# Fitting a nanobody to a DUF982 protein

The surface this nanobody covers is a largely hydrophobic patch of helix and loop, with a glutamine and a histidine among its nonpolar side chains. It belongs to a DUF982 domain-containing protein from an unclassified Chelativorans.

Target sequence: MYNPSAKTVLHSVFTGMQIGAWSEPVLIRIGGPGGATDNVDSALEAIQVLVHQWPVHGGALHAEALAICFDVVDGNPDIEAARAAFIAAAEEADILA

Starting nanobody: EVQLVESGGGLVQAGGFLRLSCELRGSIIRYYTVAWFRQAPGKEREFVAGMGIFPGYAEFVKGRFTISRDNAKSTVYLQMSSLKPEDTAIYFCARLDRLLVSSSSDDYDYWGRGTQVTVSS

Backbone model:
Amino acid sequence: MYNPSAKTVLHSVFTGMQIGAWSEPVLIRIGGPGGATDNVDSALEAIQVLVHQWPVHGGALHAEALAICFDVVDGNPDIEAARAAFIAAAEEADILA
Amino acid sequence: EVQLVESGGGLVQAGGFLRLSCELRGSIIRYYTVAWFRQAPGKEREFVAGMGIFPGYAEFVKGRFTISRDNAKSTVYLQMSSLKPEDTAIYFCARLDRLLVSSSSDDYDYWGRGTQVTVSS
């Protein structure tokens, strides 16, 4: 039986299932310079980061990445477009590692 | 301000049905998990069902309860059928800033005031 904190659940479970899993991880550094890097391996994981862990809300590229990543979770097969949009948003927020 | 507003509780005969509603205010509901917990007097609060990207159910309620979400109304519904006296409890809805359901009440950050469900024999 899967047993959970939601934070632990997201990393452990979704590494195994990865809805919208893209070809190569995107590395981000949410704590900024000197912070740890995190791998973002899928559109679903990207949504979690874009909504709940993003250092600055707003911005055109943030909004676009969120929309495209939700489209992928909803079944749109253009997974690598979602990855590219997430990278662009991470660059906009200065957290791309 | 984040607010969860439950409705739909009441008194029902065993074997009956109720639909509970939980409106999430102050948040975009599709970005969160909304879950129902229940607490009977003298018992610990226990997970019933939740709706994130997928629905999740406690083992004891499979087949009797169905959870759904209406993003436009910012509302999660719990359709309860085949109700038993042991389903009598206060039902609370709660918000989690994750897209997957958790059965741990400690993971949820905002709670409604609860709605009483009473199932008579």

Every structure and outcome here comes from computation, with nothing measured in an assay. Numbering runs sequentially along each chain rather than following an antibody scheme.

At the start, the binder's CDR1 loop meets the target's helices: R30 lies against F70, Y31 against V51, L66 and F70, and Y32 against H52. In CDR2, I53 touches the target's V73 and F54 its I19. In CDR3, D97, R98 and L99 together cover the target's L44, I47, Q48 and H52.

Each variant makes one change to the working design, the best sequence so far, and is compared with it.

## 1. L99Y in CDR3

Is predicted binding to the target diminished in the L99Y variant?

Result: Yes, greatly. The binder's L99 rests on the target's L44 and I47, a natural match of aliphatic side chains. With tyrosine, no reliable pose emerges. Its longer, polar-tipped ring may fit this spot poorly. Leucine stays.

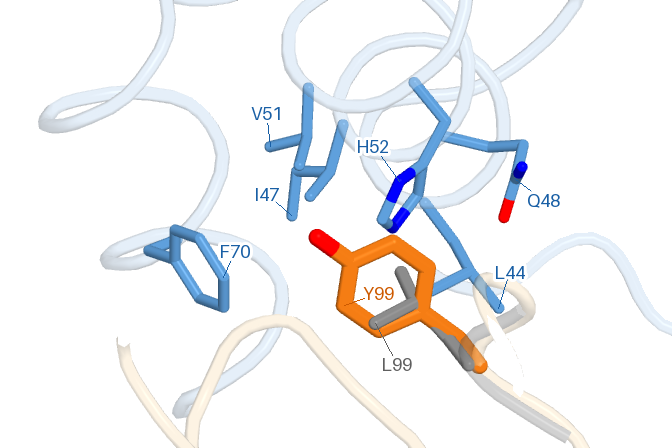
L99Y laid onto the earlier pose near target L44, I47, Q48, V51, H52 and F70, with the old side chain gray, the new one orange and target residues blue. These views use one predicted model apiece and draw its polar contacts as dashes; a bond that most other predictions lack is treated as absent in the text.

## 2. Y32S in CDR1

Should we expect Y32S to leave binding intact, or alter it?

Result: Alter it, much for the worse, in the prediction. The binder's Y32 lies against the target's H52, and the serine variant cannot be placed with confidence. Serine offers a hydroxyl but is probably too small to cover the histidine. Tyrosine remains.

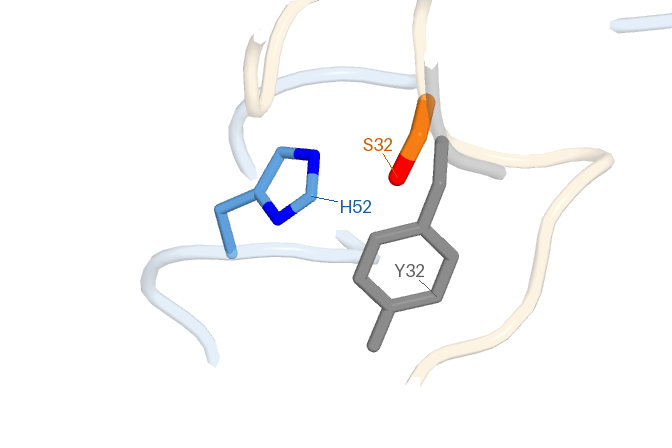
Y32S beside target H52.

## 3. L100F in CDR3

Would L100F tighten or loosen the modelled grip on the target?

Result: Loosen it. The binder's L100 has no consistent target contact here, and phenylalanine leaves the pose uncertain. No lost contact accounts for the decline, and the change is dropped.

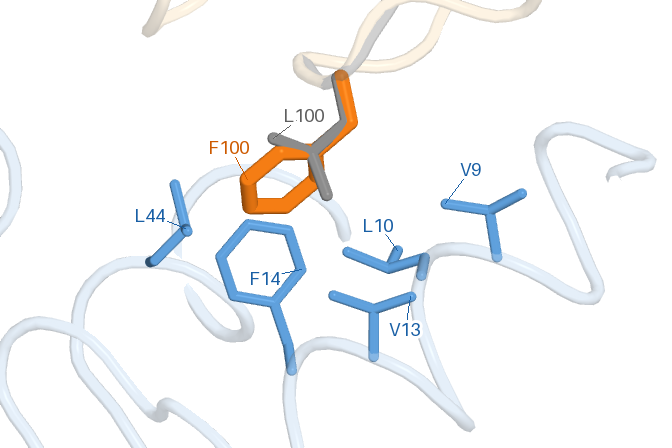
L100F laid onto the earlier pose near target V9, L10, V13, F14 and L44.

## 4. L96P in CDR3

Does L96P weaken or strengthen the predicted association?

Result: It weakens it sharply. The binder's L96 makes no lasting target contact, yet the proline variant has no dependable pose. Proline restricts the backbone and removes an amide hydrogen, so it may distort the base of CDR3 just before D97, which does reach the target. Leucine is retained.

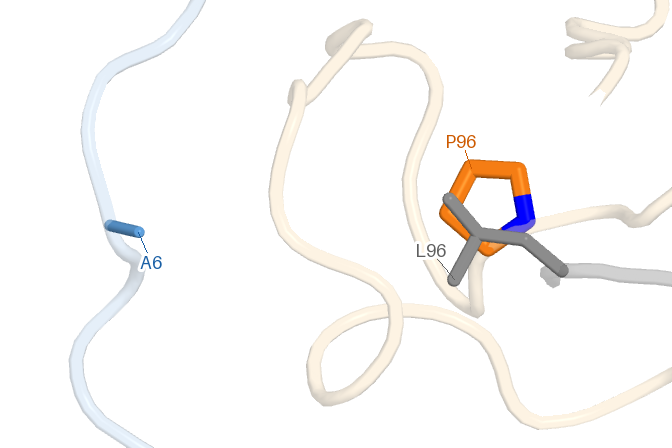
L96P with target A6.

## 5. Y31V in CDR1

Where does Y31V belong: predicted stronger binder, weaker binder, or no difference?

Result: A far weaker binder. The binder's Y31 spans the target's V51, L66 and F70 and makes a backbone hydrogen bond to H52. With valine, the placement becomes unreliable. A short, branched side chain probably cannot bridge that patch, and the change is discarded.

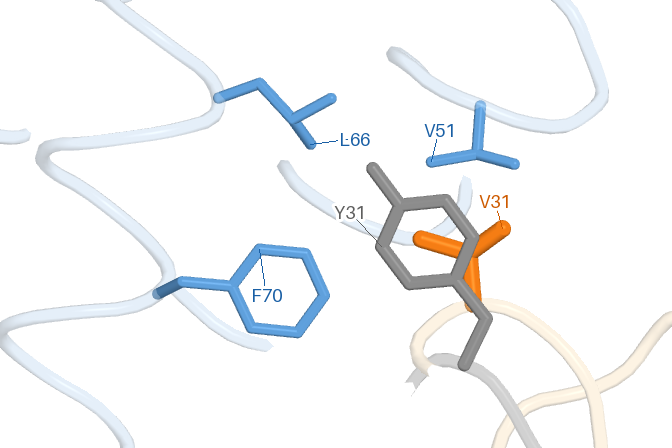
Y31V among target V51, L66 and F70.

## 6. S104D in CDR3

After S104D, does predicted binding go down?

Result: No, it stays about level. The pose moves, but neither serine nor aspartate at binder position 104 holds a target contact. The added negative charge appears to find nothing to attract or repel. The working design keeps serine.

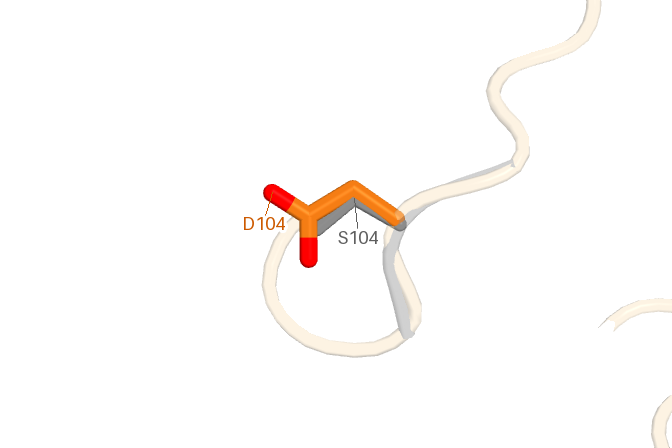
S104D with the old binder laid onto the new pose and no target residue close enough to draw.

## 7. Y32F in CDR1

Is computed binding diminished in the Y32F variant?

Result: No, it is essentially undiminished. Phenylalanine sits against the target's H52 as tyrosine does. The pose adjusts and the binder's L100 reaches the target's V13, without clear benefit. Set beside Y32S, this suggests that the ring matters and the hydroxyl is dispensable. The change is not adopted.

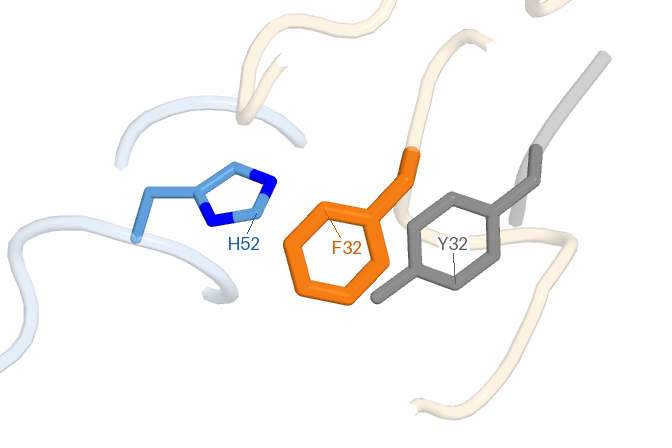
Y32F beside target H52.

## 8. S103P in CDR3

Should we expect S103P to preserve binding, or alter it?

Result: Roughly preserve it, by the prediction. The binder's S103 only grazes the target's P4, and proline has no regular contact in the shifted pose. This part of CDR3 seems to tolerate a constrained backbone better than its base does. With nothing gained, serine stays.

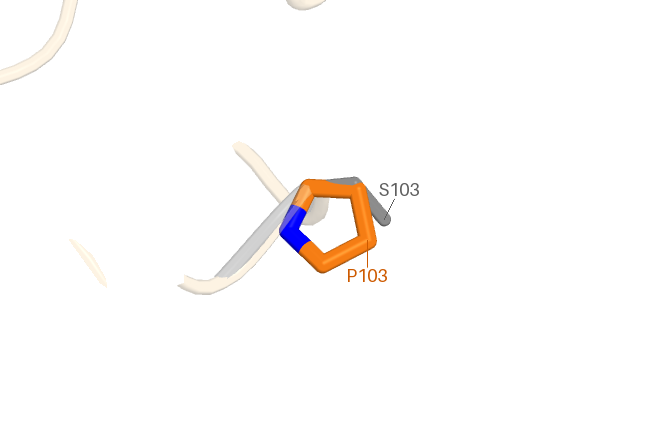
S103P with the old binder laid onto the new pose and no target residue near enough to show.

## 9. F54R in CDR2

Would F54R tighten or loosen the predicted grip?

Result: Tighten it. Both side chains lie against the target's I19, though the pose shifts. Arginine's aliphatic stem can pack while its charged tip remains in water, which may suit a partly exposed site. The contacts alone do not explain the gain. F54R enters the working design.

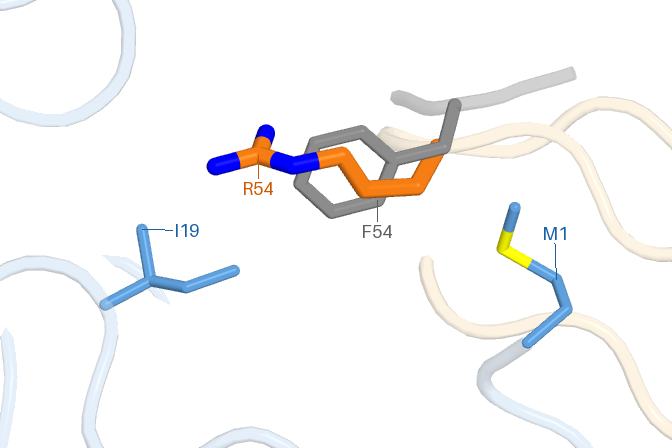
F54R near target M1 and I19.

## 10. G56L in CDR2

Does G56L weaken or strengthen the modelled association?

Result: It does neither appreciably. The binder settles differently, but leucine, like glycine, finds no stable target contact. Extra hydrophobic bulk seems to offer little without a partner, so glycine is kept.

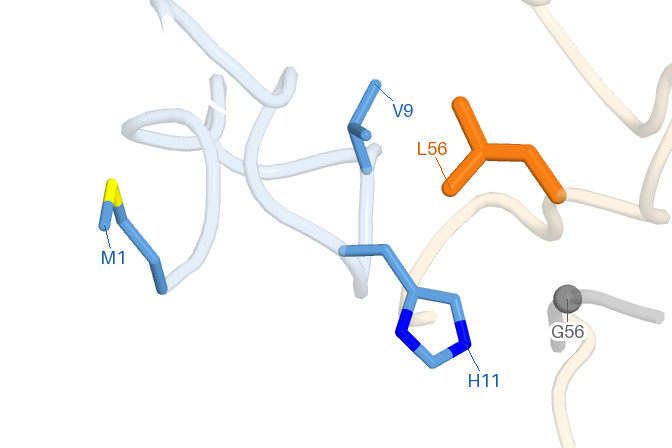
G56L with target M1, V9 and H11.

## 11. Y32F in CDR1, with R54 present

How should Y32F be sorted now: predicted stronger, weaker, or unchanged?

Result: About unchanged. The pose moves, and either ring still meets the target's H52. The hydroxyl looks optional in this background too. The working design retains Y32.

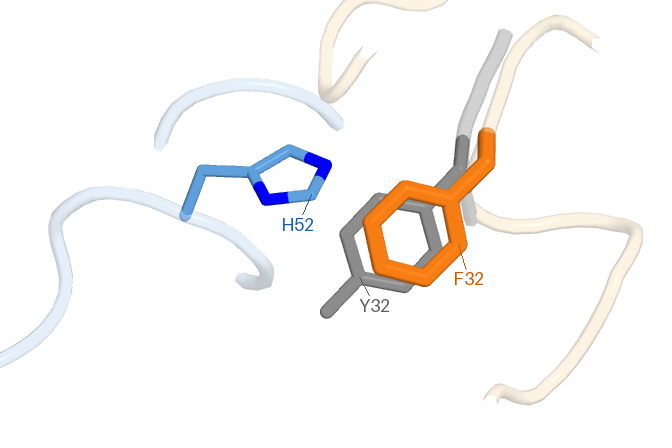
Y32F next to target H52.

## 12. Y31F in CDR1

Does predicted binding fall after Y31F?

Result: Yes, it falls. In the working design, the binder's Y31 contacts the target's V51 and F70, with a backbone hydrogen bond to H52. Phenylalanine preserves all of these in a shifted pose, so they do not explain the loss. The hydroxyl apparently contributes here, although no bond to it is identified. Tyrosine stays.

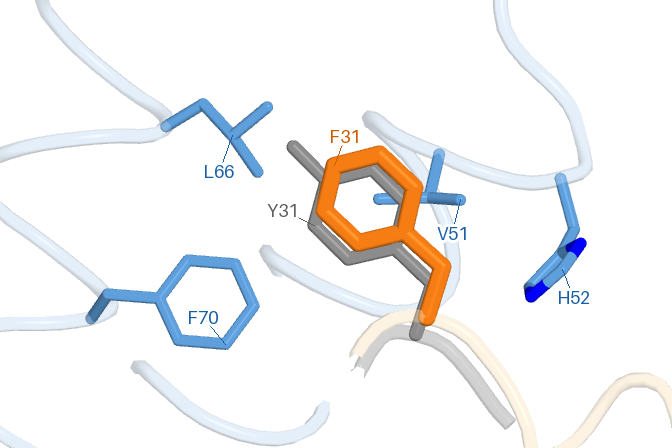
Y31F among target V51, H52, L66 and F70.

## 13. L100W in CDR3

Is modelled binding diminished in the L100W variant?

Result: No, it is greatly enhanced. The binder's L100 by now touches the target's L44. Tryptophan keeps that contact and extends to F14 and Q48. As the pose shifts, the binder's R54 also gains a hydrogen bond to the backbone of target V73.

The broad indole plausibly helps by bridging the target's loop and helix. Aromatic character alone may not suffice, since L100F lowers predicted binding, though that variant also lacks R54. L100W is carried forward.

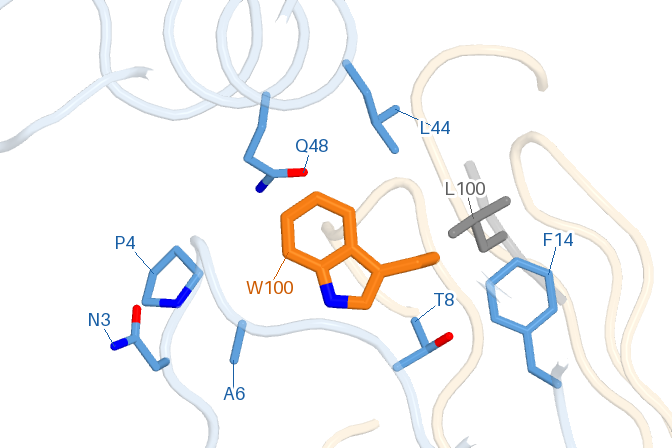
L100W with target N3, P4, A6, T8, F14, L44 and Q48.

## 14. Y31I in CDR1

Should we expect Y31I to leave binding intact, or alter it?

Result: Predicted binding becomes much worse. Isoleucine keeps the V51 contact and the backbone hydrogen bond to target H52, and also packs against that histidine, but loses F70. Together with Y31V and Y31F, this suggests that the site rewards both the ring's reach and tyrosine's hydroxyl. Y31 remains.

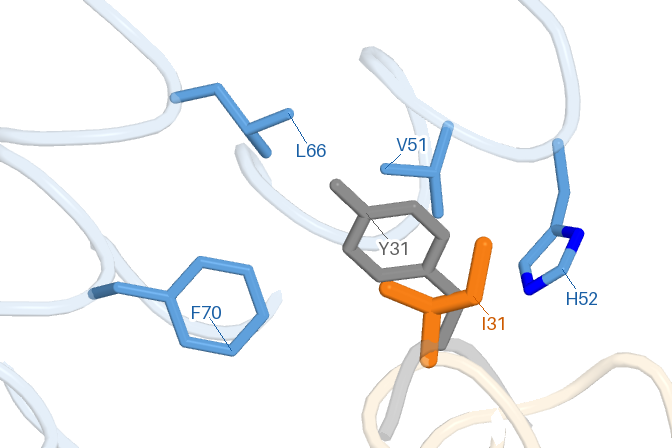
Y31I among target V51, H52, L66 and F70.

## 15. S102P in CDR3

Would S102P tighten or loosen the computed grip?

Result: Loosen it. The binder's S102 has no persistent target contact. Proline brushes the target's S12 and V13, while the binder's R98 loses its contact with Q48. Proline's rigidity may hamper this part of the loop. The change is set aside.

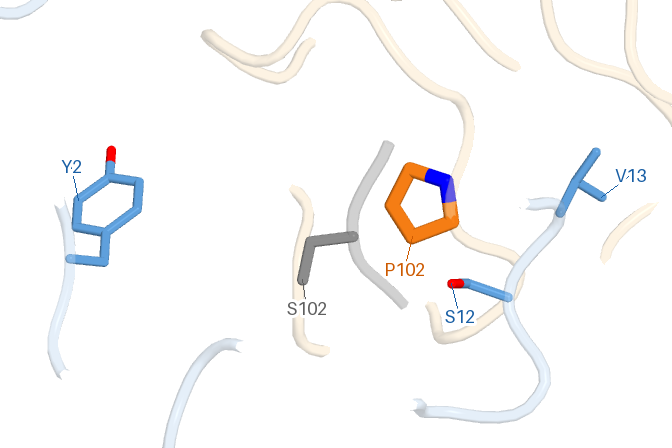
S102P near target Y2, S12 and V13.

## 16. S102A in CDR3

Does S102A weaken or strengthen the predicted association?

Result: Neither, to any clear degree. The pose shifts, and alanine stays as uninvolved with the target as serine. The hydroxyl seems unnecessary, but removing it brings no gain, so the working design stands.

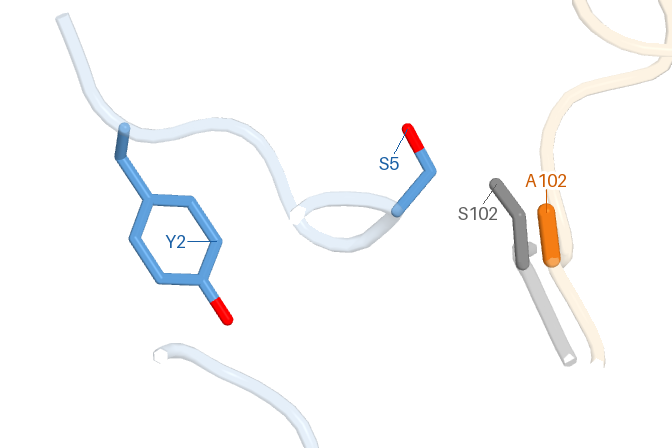
S102A with target Y2 and S5.

## 17. S102I in CDR3

Is the S102I variant a predicted stronger binder, a weaker one, or much the same?

Result: A stronger binder. Isoleucine lightly touches the target's V13, where serine has no firm contact. Meanwhile, the binder's R54 loses its hydrogen bond to V73, and R98 leaves Q48.

These contacts explain little, since the proline variant also touches V13 and loses the R98 contact. Isoleucine may favor a useful loop shape that proline and alanine do not. S102I joins the working design.

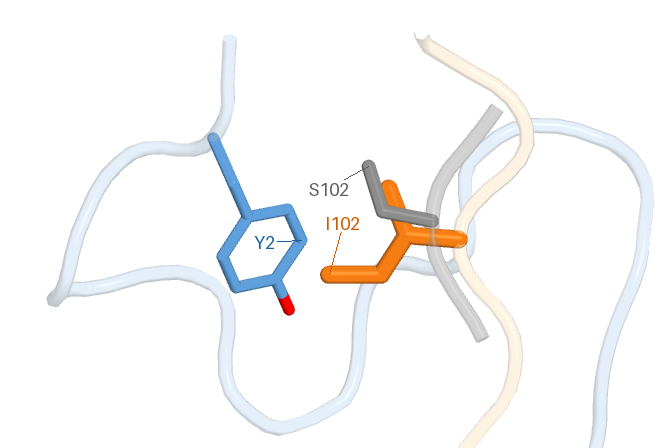
S102I near target Y2.

## 18. Y32L in CDR1

After Y32L, does predicted binding go down?

Result: Yes, steeply. Leucine only skims the target's H52, and the pose rearranges. The binder's framework residue F47 moves from target V13 to F14, and backbone hydrogen bonds form between binder V101 and target F14, and between binder S103 and target S12. These additions do not compensate. Across the variants at position 32, an aromatic ring appears to be the requirement. Tyrosine stays.

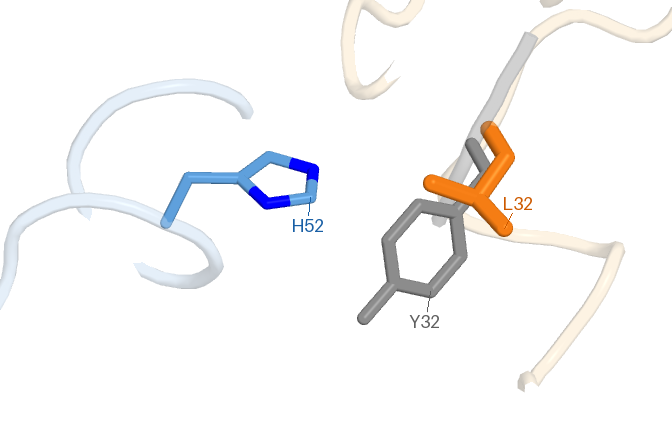
Y32L beside target H52.

## What this target wants from a binder

The best design overall carries F54R, L100W and S102I. It is predicted to bind far better than the starting nanobody, and its interface is modelled with confidence.

Final nanobody: EVQLVESGGGLVQAGGFLRLSCELRGSIIRYYTVAWFRQAPGKEREFVAGMGIRPGYAEFVKGRFTISRDNAKSTVYLQMSSLKPEDTAIYFCARLDRLWVISSSDDYDYWGRGTQVTVSS

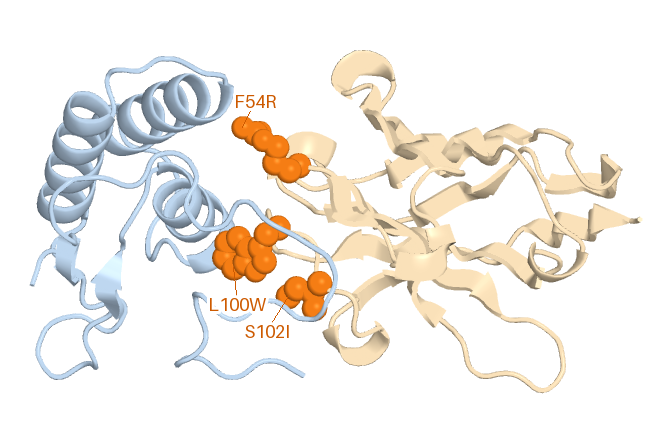
The whole final complex, with the target pale blue, the binder pale orange and side chains that differ from the start shown as orange spheres.

On the target's helices, the predictions favor tyrosine at binder position 31, covering V51, L66 and F70, and tyrosine or phenylalanine at 32, against H52. They prefer leucine to tyrosine at 99, which packs on L44, I47 and Q48 and makes a backbone hydrogen bond to Q48.

Toward the target's loops, they favor tryptophan at binder position 100, linking F14 and M17 with helical L44 and Q48, and arginine at 54, against I19. Isoleucine is preferred at 102, although it is not a firm contact.

Other binder residues complete the interface. R30 meets F70, F47 meets V13, I53 meets L44 and V73, and D97 engages Q48 and H52. None of these is varied, so their preferences are unknown. S103 ends up hydrogen bonded to the target's S12 and the backbone of H11, so its earlier tolerance of proline may no longer hold.

The predictions argue against small or aliphatic replacements at binder positions 31 and 32, removing the hydroxyl at 31, and placing proline at 96 or 102. They give no reason to add leucine at 56 or aspartate at 104, where neither engages the target.